Biochemist: How can a helical binder cover exposed aromatic rings on a target's strands while also suiting nearby polar groups and a proline-rich loop? The target is a catechol 2,3-dioxygenase-like lactoylglutathione lyase family enzyme, or one domain of it: MITGMTIATAWVLDQESAKRFYTEKLGFEVRTDTTVGDFRWLTVGAKNQPDLELTLMEPKPPSLDPESAEQVRALVAKGVLGAGVFSTDDCHATYRELSARGVTFLQEPTNRPYGIEALLRDDSGNWYSLNQPHEQLDTDAEWGECIET

The starting minibinder has 74 residues: SNYLLWSDAELEELLKEKIQAAFDELDRKLAKTEAEAGNFSPSEVKQKKVQAYQEAFAAIQQASAFVSEVRRLQ

Predicted structure:
């Protein structure tokens, strides 16, 4: 049985810019930041999720061969890659706070059947869903309303 | 129970050693693939190289995951 994911990858164009963005703008904390030669291994994580880290990885060897690295870099720069879903307890408050910090949002908080969702973009062009799951889902309701518990 | 008493400096040094080892092994695999390239199609050579990069990255991620687990349990 898979017991969890421990490291996920976010492809970033500039690791120092990404370090500042993910820690100062998004509130992640640095878990690992070490350099061997010209290779920097940089990971961040959410304070309340100590068992999952996000590596902020520049597309280059050894993570990718040179040709694939160039292709990934181009796709990140185009802004077309979705990089995941972040959770929040209060999407409107988080949206206001992150917007005040200068985070670009592609979608303001919107009430969806599954939660209140915003879409944000990181400094490299990756986009994320920011979702506040509804506490209780009443899918039997034909009204299209979210039932709050 | 937690028996691991590693300093942050020891854990960082271990991680750096594993990263360097992954680069050394990658270099070895790429050199072997080039030396044997005449036995394979261009497509097969490319795939062998891609696999070598995948294995190096996996090794680095595994070393980092181990260090993070030890740090968290201490």
């Amino acid at each position: 049985m898979i017991t969890g994911m421990t490291i996920a990858t976010a492809w970033v164009l500039d690791q120092e810019s990404a370090k500042r963005f993910y820690t100062e703008k998004l509130g992640f904390e640095v878990r690992t930041d070490t350099t061997v030669g010209d290779f920097r291994w940089l990971t961040v994580g959410a304070k309340n999720q100590p068992d999952l880290e996000l590596t902020l990885m520049e597309p280059k060897p050894p993570s990718l061969d040179p040709e694939s690295a160039e292709q990934v870099r181009a796709l990140v720069a185009k802004g077309v890659l979705g990089a995941g879903v972040f959770s929040t307890d209060d999407c409107h408050a988080t949206y206001r706070e992150l917007s005040a910090r200068g985070v670009t949002f592609l979608q303001e908080p919107t009430n969806r059947p599954y939660g209140i969702e915003a879409l944000l973009r990181d400094d490299s062009g990756n986009w994320y869903s920011l979702n506040q799951p509804h506490e209780q889902l009443d899918t039997d309701a034909e009204w299209g309303e979210c039932i709050e518990t | 129970s937690n028996y691991l008493l590693w300093s942050d400096a020891e854990l960082e040094e271990l991680l750096k050693e594993k990263i360097q080892a992954a680069f050394d092994e990658l270099d070895r695999k790429l050199a072997k693939t080039e030396a044997e390239a005449g036995n394979f199609s261009p497509s097969e050579v490319k795939q062998k190289k891609v696999q070598a990069y995948q294995e190096a990255f996996a090794a680095i991620q595994q070393a980092s995951a181990f260090v993070s687990e030890v740090r968290r349990l201490q």

Structural biologist: It lays two helices across that surface. All structures and binding outcomes here are computed predictions, not measurements.

Biochemist: If built, would a binder with methionine in place of Phe23 and asparagine in place of Asp27 beat the start?

Structural biologist: Most likely, yes, so both changes carry forward. On the first helix, Met23 keeps target Phe39 but gives up target Pro62, while binder Ile19 gains target Trp41. Position 27 makes no steady contact either way. Flexible methionine may let the helix settle, though neither change is isolated.

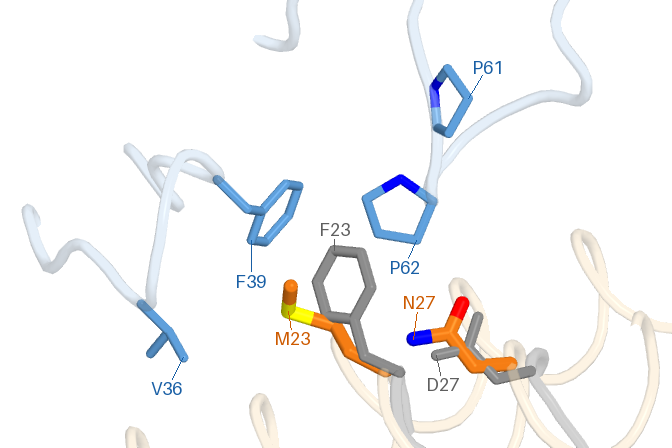
Met23 and Asp27's replacement, asparagine, with old side chains gray, new ones orange, and target Val36, Phe39, Pro61 and Pro62 blue. Only one of the repeated predictions is pictured each time, with dashes for its possible hydrogen bonds; the text counts only contacts that most of the models share.

Biochemist: Do arginine in place of Glu12 and lysine in place of Leu15 raise, lower or preserve binding?

Structural biologist: They lower predicted binding sharply. Glu12 hydrogen-bonds to target Thr34 and Leu15 rests against it, whereas this candidate has no reliable placement. Either loss could be responsible.

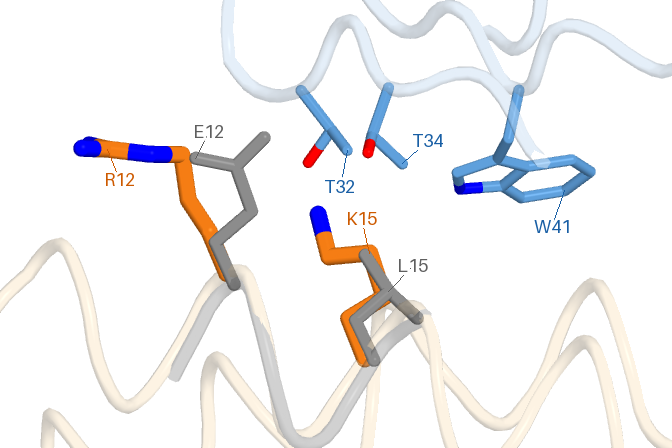
Arg12 and Lys15, overlaid on the earlier pose, with target Thr32, Thr34 and Trp41.

Biochemist: Would serine in place of Ala59 and methionine in place of Gln61 make a stronger or weaker candidate?

Structural biologist: Weaker, the prediction suggests. On the second helix, position 59 still lacks a steady partner. Met61 keeps target Trp41 and adds target Ile7, but binder Tyr53 loses target Pro66.

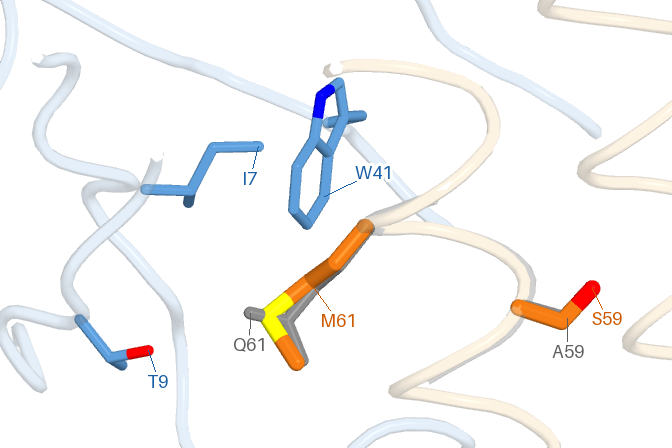
Ser59 and Met61 with target Ile7, Thr9 and Trp41.

Biochemist: Gain, loss or no change from threonine in place of Lys16?

Structural biologist: A large predicted loss. Both residues touch target Val36; binder Glu12 gains packing against target Thr34, and binder Tyr53 loses target Pro66. That hardly explains the drop. Perhaps the charge matters, or branched threonine suits the helix poorly.

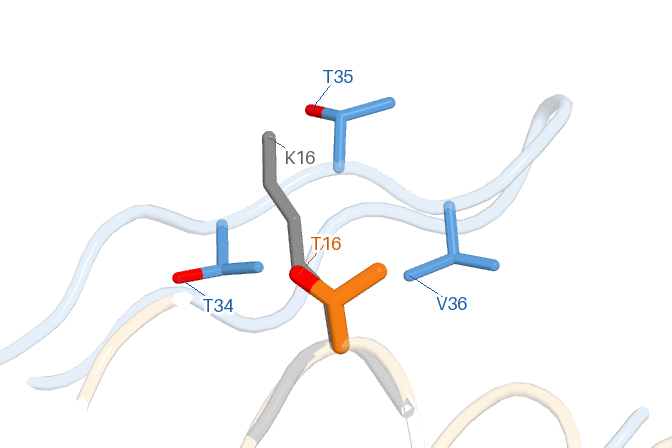
Thr16 with target Thr34, Thr35 and Val36.

Biochemist: Would lysine in place of Glu12 and leucine in place of Ile19 compromise the hold?

Structural biologist: Yes, it is expected to loosen. Lys12 only grazes target Thr34, losing the hydrogen bond. Leu19 keeps target Val36 but misses the target's Phe39 and Trp41, suggesting that shape matters alongside hydrophobicity.

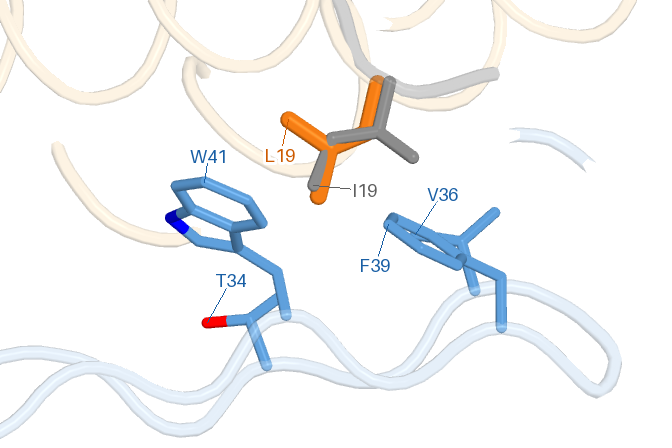
Leu19 with target Thr34, Val36, Phe39 and Trp41.

Biochemist: Would asparagine in place of Ile19 and serine in place of Arg71 beat the running best?

Structural biologist: Probably not; the candidate is predicted to fall far short. Polar Asn19 merely brushes the hydrophobic patch that isoleucine covers, and binder Glu12 loses its hydrogen bond. Ser71 gives up only faint contact with target Arg31 and Thr32.

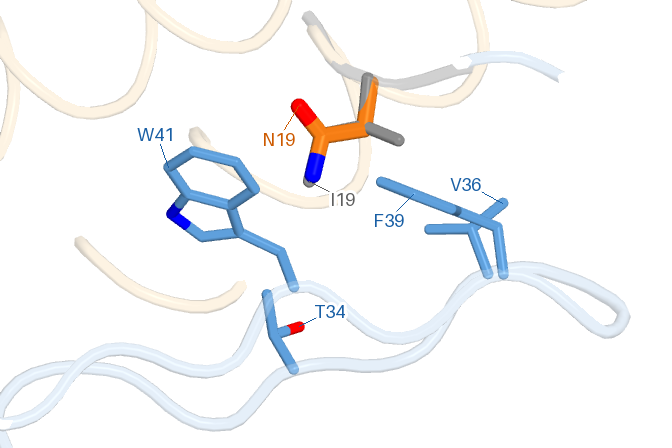
Asn19 with target Thr34, Val36, Phe39 and Trp41.

Biochemist: Does tyrosine in place of Leu15 raise, lower or preserve binding?

Structural biologist: It greatly lowers modelled binding. Leucine fits against target Thr34, but with tyrosine no dependable bound arrangement emerges. The ring may be too bulky.

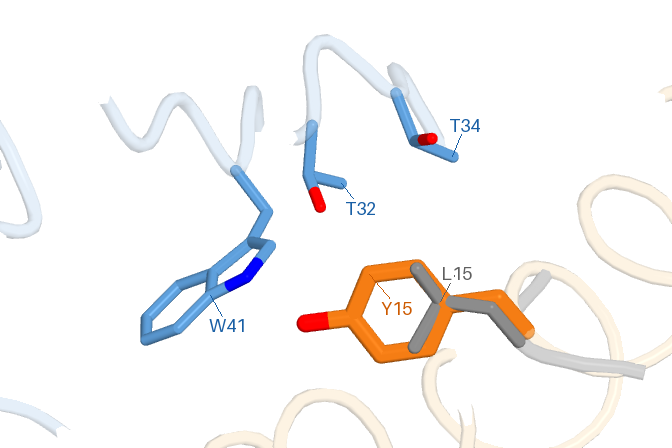
Tyr15 with target Thr32, Thr34 and Trp41.

Biochemist: Stronger or weaker with tyrosine in place of Phe57 and alanine in place of Gln61?

Structural biologist: Weaker, as modelled. Tyr57 keeps target Trp41, Met57 and Ser63, trading contact with target Trp11 for a hydrogen bond to target Thr9. Ala61 still touches target Trp41, but binder Ile19 no longer does.

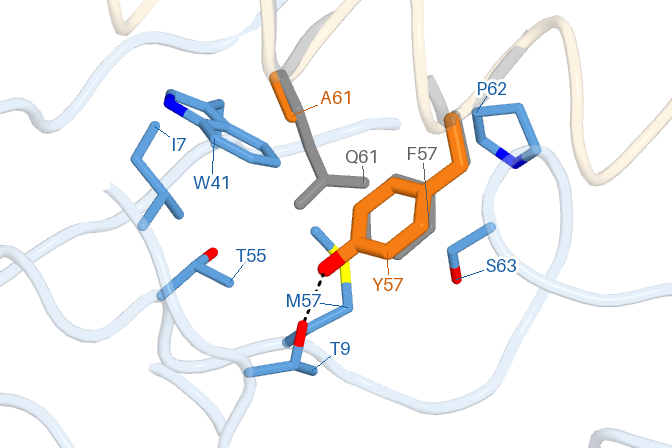
Tyr57 and Ala61 with target Ile7, Thr9, Trp41, Met57 and Ser63.

Biochemist: Gain, loss or no change from leucine in place of Gln61?

Structural biologist: A large computed loss, although leucine keeps target Trp41 and adds target Ile7. The contacts don't explain it. Every candidate replacing Gln61 falls behind, so its polar amide may matter.

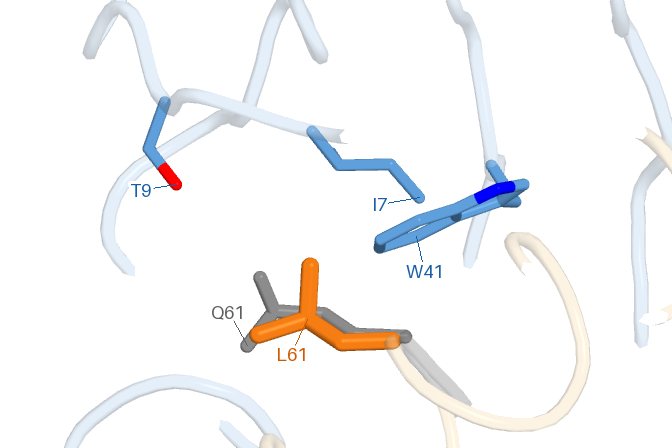
Leu61 with target Ile7, Thr9 and Trp41.

Biochemist: Would tyrosine in place of Phe57 and histidine in place of Ser68 compromise the hold?

Structural biologist: Unlikely; the predicted hold is about the same, so the running best stands. Tyr57 again trades target Trp11 for target Thr9. His68 keeps serine's hydrogen bond to target Glu53 and adds one to the backbone of target Pro50, which binder Arg72 stops touching. Extra hydrogen bonds need not bring a net benefit.

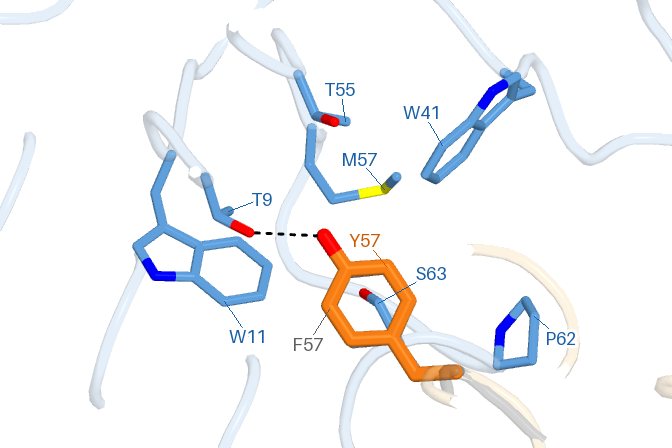
Tyr57 with target Thr9, Trp11, Trp41, Met57 and Ser63.

Biochemist: If built, would a candidate with glutamate in place of Gln20 beat the running best?

Structural biologist: Probably not; it is expected to fall short. Glutamine lies against target Val36, which glutamate scarcely reaches, and binder Arg72 loses target Asp51. A charge may be unwelcome beside nonpolar valine.

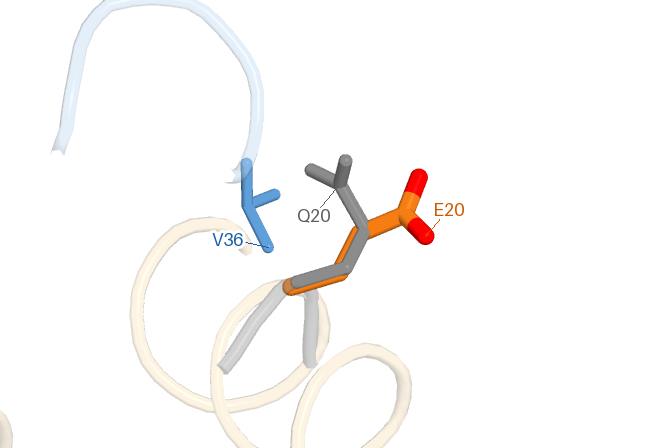
Glu20 with target Val36.

Biochemist: Does proline in place of Asp8 raise, lower or preserve binding?

Structural biologist: It raises predicted binding and joins the running best. Neither residue steadily touches the target, so contacts offer no explanation. Proline might stiffen the start of the first helix.

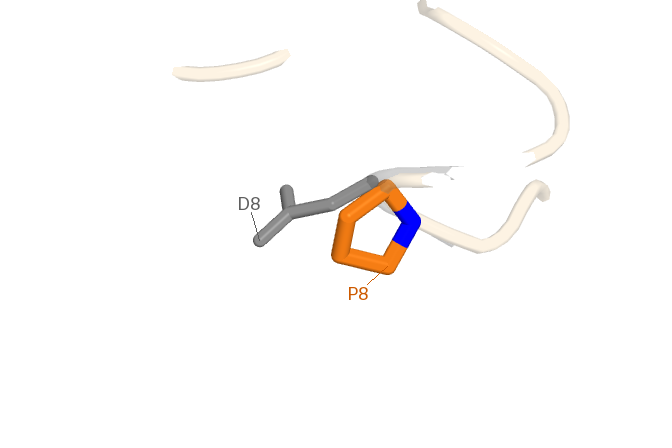
Proline in place of Asp8, with no target residue close enough to draw.

Biochemist: Stronger or weaker with isoleucine in place of Tyr53 and arginine in place of Ile60?

Structural biologist: Much weaker by prediction, with no trustworthy placement. Tyr53 normally spans target Pro61, Pro62, Leu64, Asp65 and Pro66, while Ile60 covers target Phe39 and Trp41. Removing the broad ring or putting charge on that patch could each hurt.

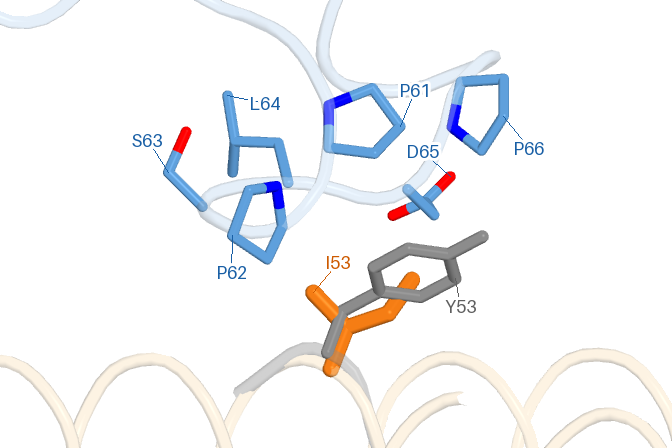
Ile53, overlaid on the earlier pose, with target Pro61 through Pro66.

Biochemist: Gain, loss or no change from glycine in place of Ile19 and threonine in place of Tyr53?

Structural biologist: A large predicted loss, again with an uncertain bound position. Glycine has no side chain for the hydrophobic patch, and threonine probably cannot span the target's loop.

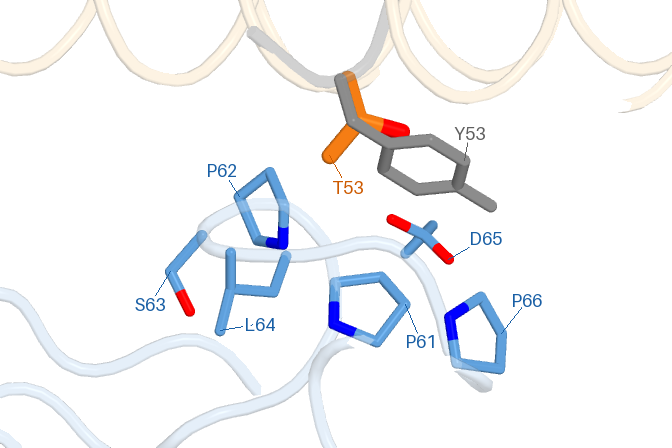
Thr53 with target Pro61 through Pro66.

Biochemist: Would glutamine in place of Tyr53 and valine in place of Ala65 compromise the hold?

Structural biologist: Yes, severely, as modelled. Gln53 hydrogen-bonds to the backbone of target Asp65 but abandons the prolines, and binder Phe57 loses target Trp11 and Ser63. Val65 meets target Ile7, which alanine only skims, apparently without compensating.

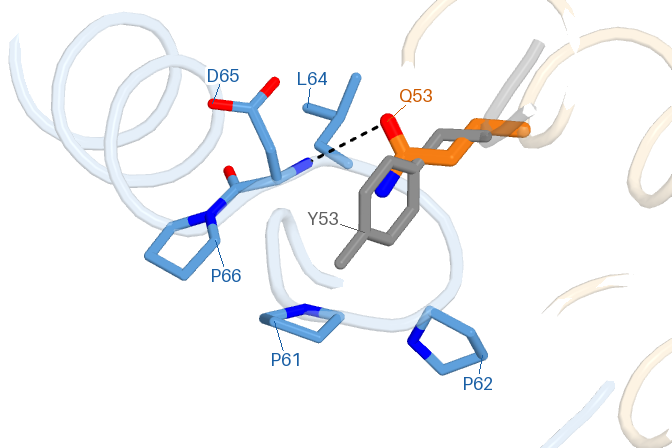
Gln53 with target Pro61, Pro62, Leu64, Asp65 and Pro66.

Biochemist: Would glycine in place of Ala58 and glutamate in place of Gln62 beat the running best?

Structural biologist: Yes, according to the prediction, and both carry forward. Neither second-helix position has a steady target contact before or after, and binder Arg72 loses target Asp51, so the contacts leave this gain unexplained.

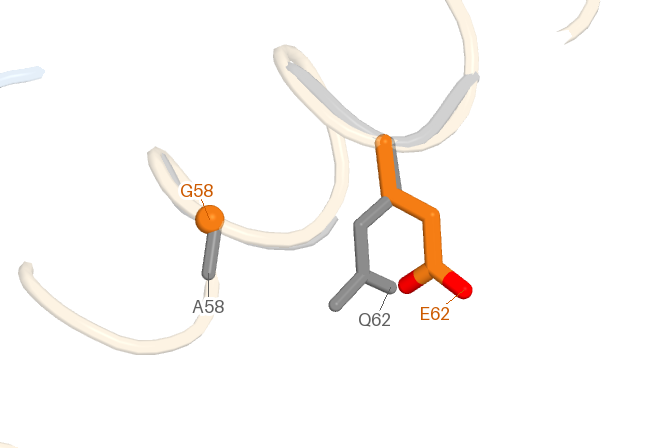
Gly58 and Glu62, with no target residue close enough to draw.

Biochemist: Which design is best overall?

Structural biologist: The one carrying Pro8, Met23, Asn27, Gly58 and Glu62, predicted to bind far better than the start, with a confidently modelled interface: SNYLLWSPAELEELLKEKIQAAMDELNRKLAKTEAEAGNFSPSEVKQKKVQAYQEAFGAIQEASAFVSEVRRLQ

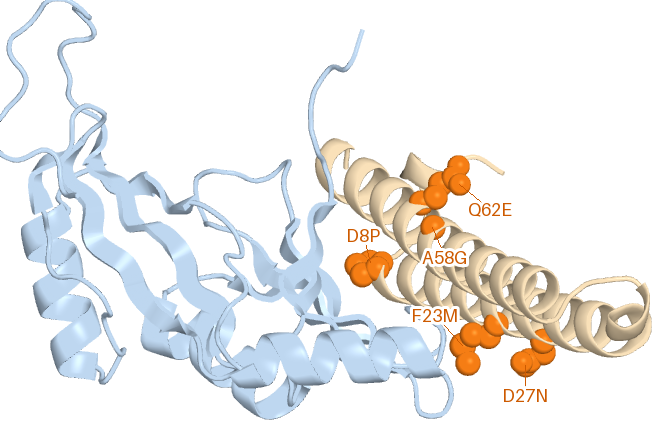
The final complex, with the target pale blue, the binder pale orange and side chains differing from the start as orange spheres.

Biochemist: What does this target want from a binder?

Structural biologist: The predictions favor well-fitted hydrophobic side chains around target Phe39 and Trp41, supplied by the binder's Ile19, Met23, Phe57 and Ile60, and a broad aromatic, binder Tyr53, against the loop prolines. Along target Thr34 and Val36, they favor the binder's acidic Glu12, aliphatic Leu15, long Lys16 and neutral Gln20.

They also favor keeping binder Gln61 polar. Binder Ser64 and Ser68 retain hydrogen bonds to target Trp41 and Glu53, and binder Lys46 a salt bridge to target Glu67, though none is tested alone.

They argue against a bulky ring at binder position 15, threonine at 16, negative charge at 20 and leucine at 61. Less certainly, because those changes come paired, they discourage replacing Ile19 or Tyr53, or charging position 60. Most of the retained changes lie outside the direct contacts, so the predictions favor preserving this core and exploring around it.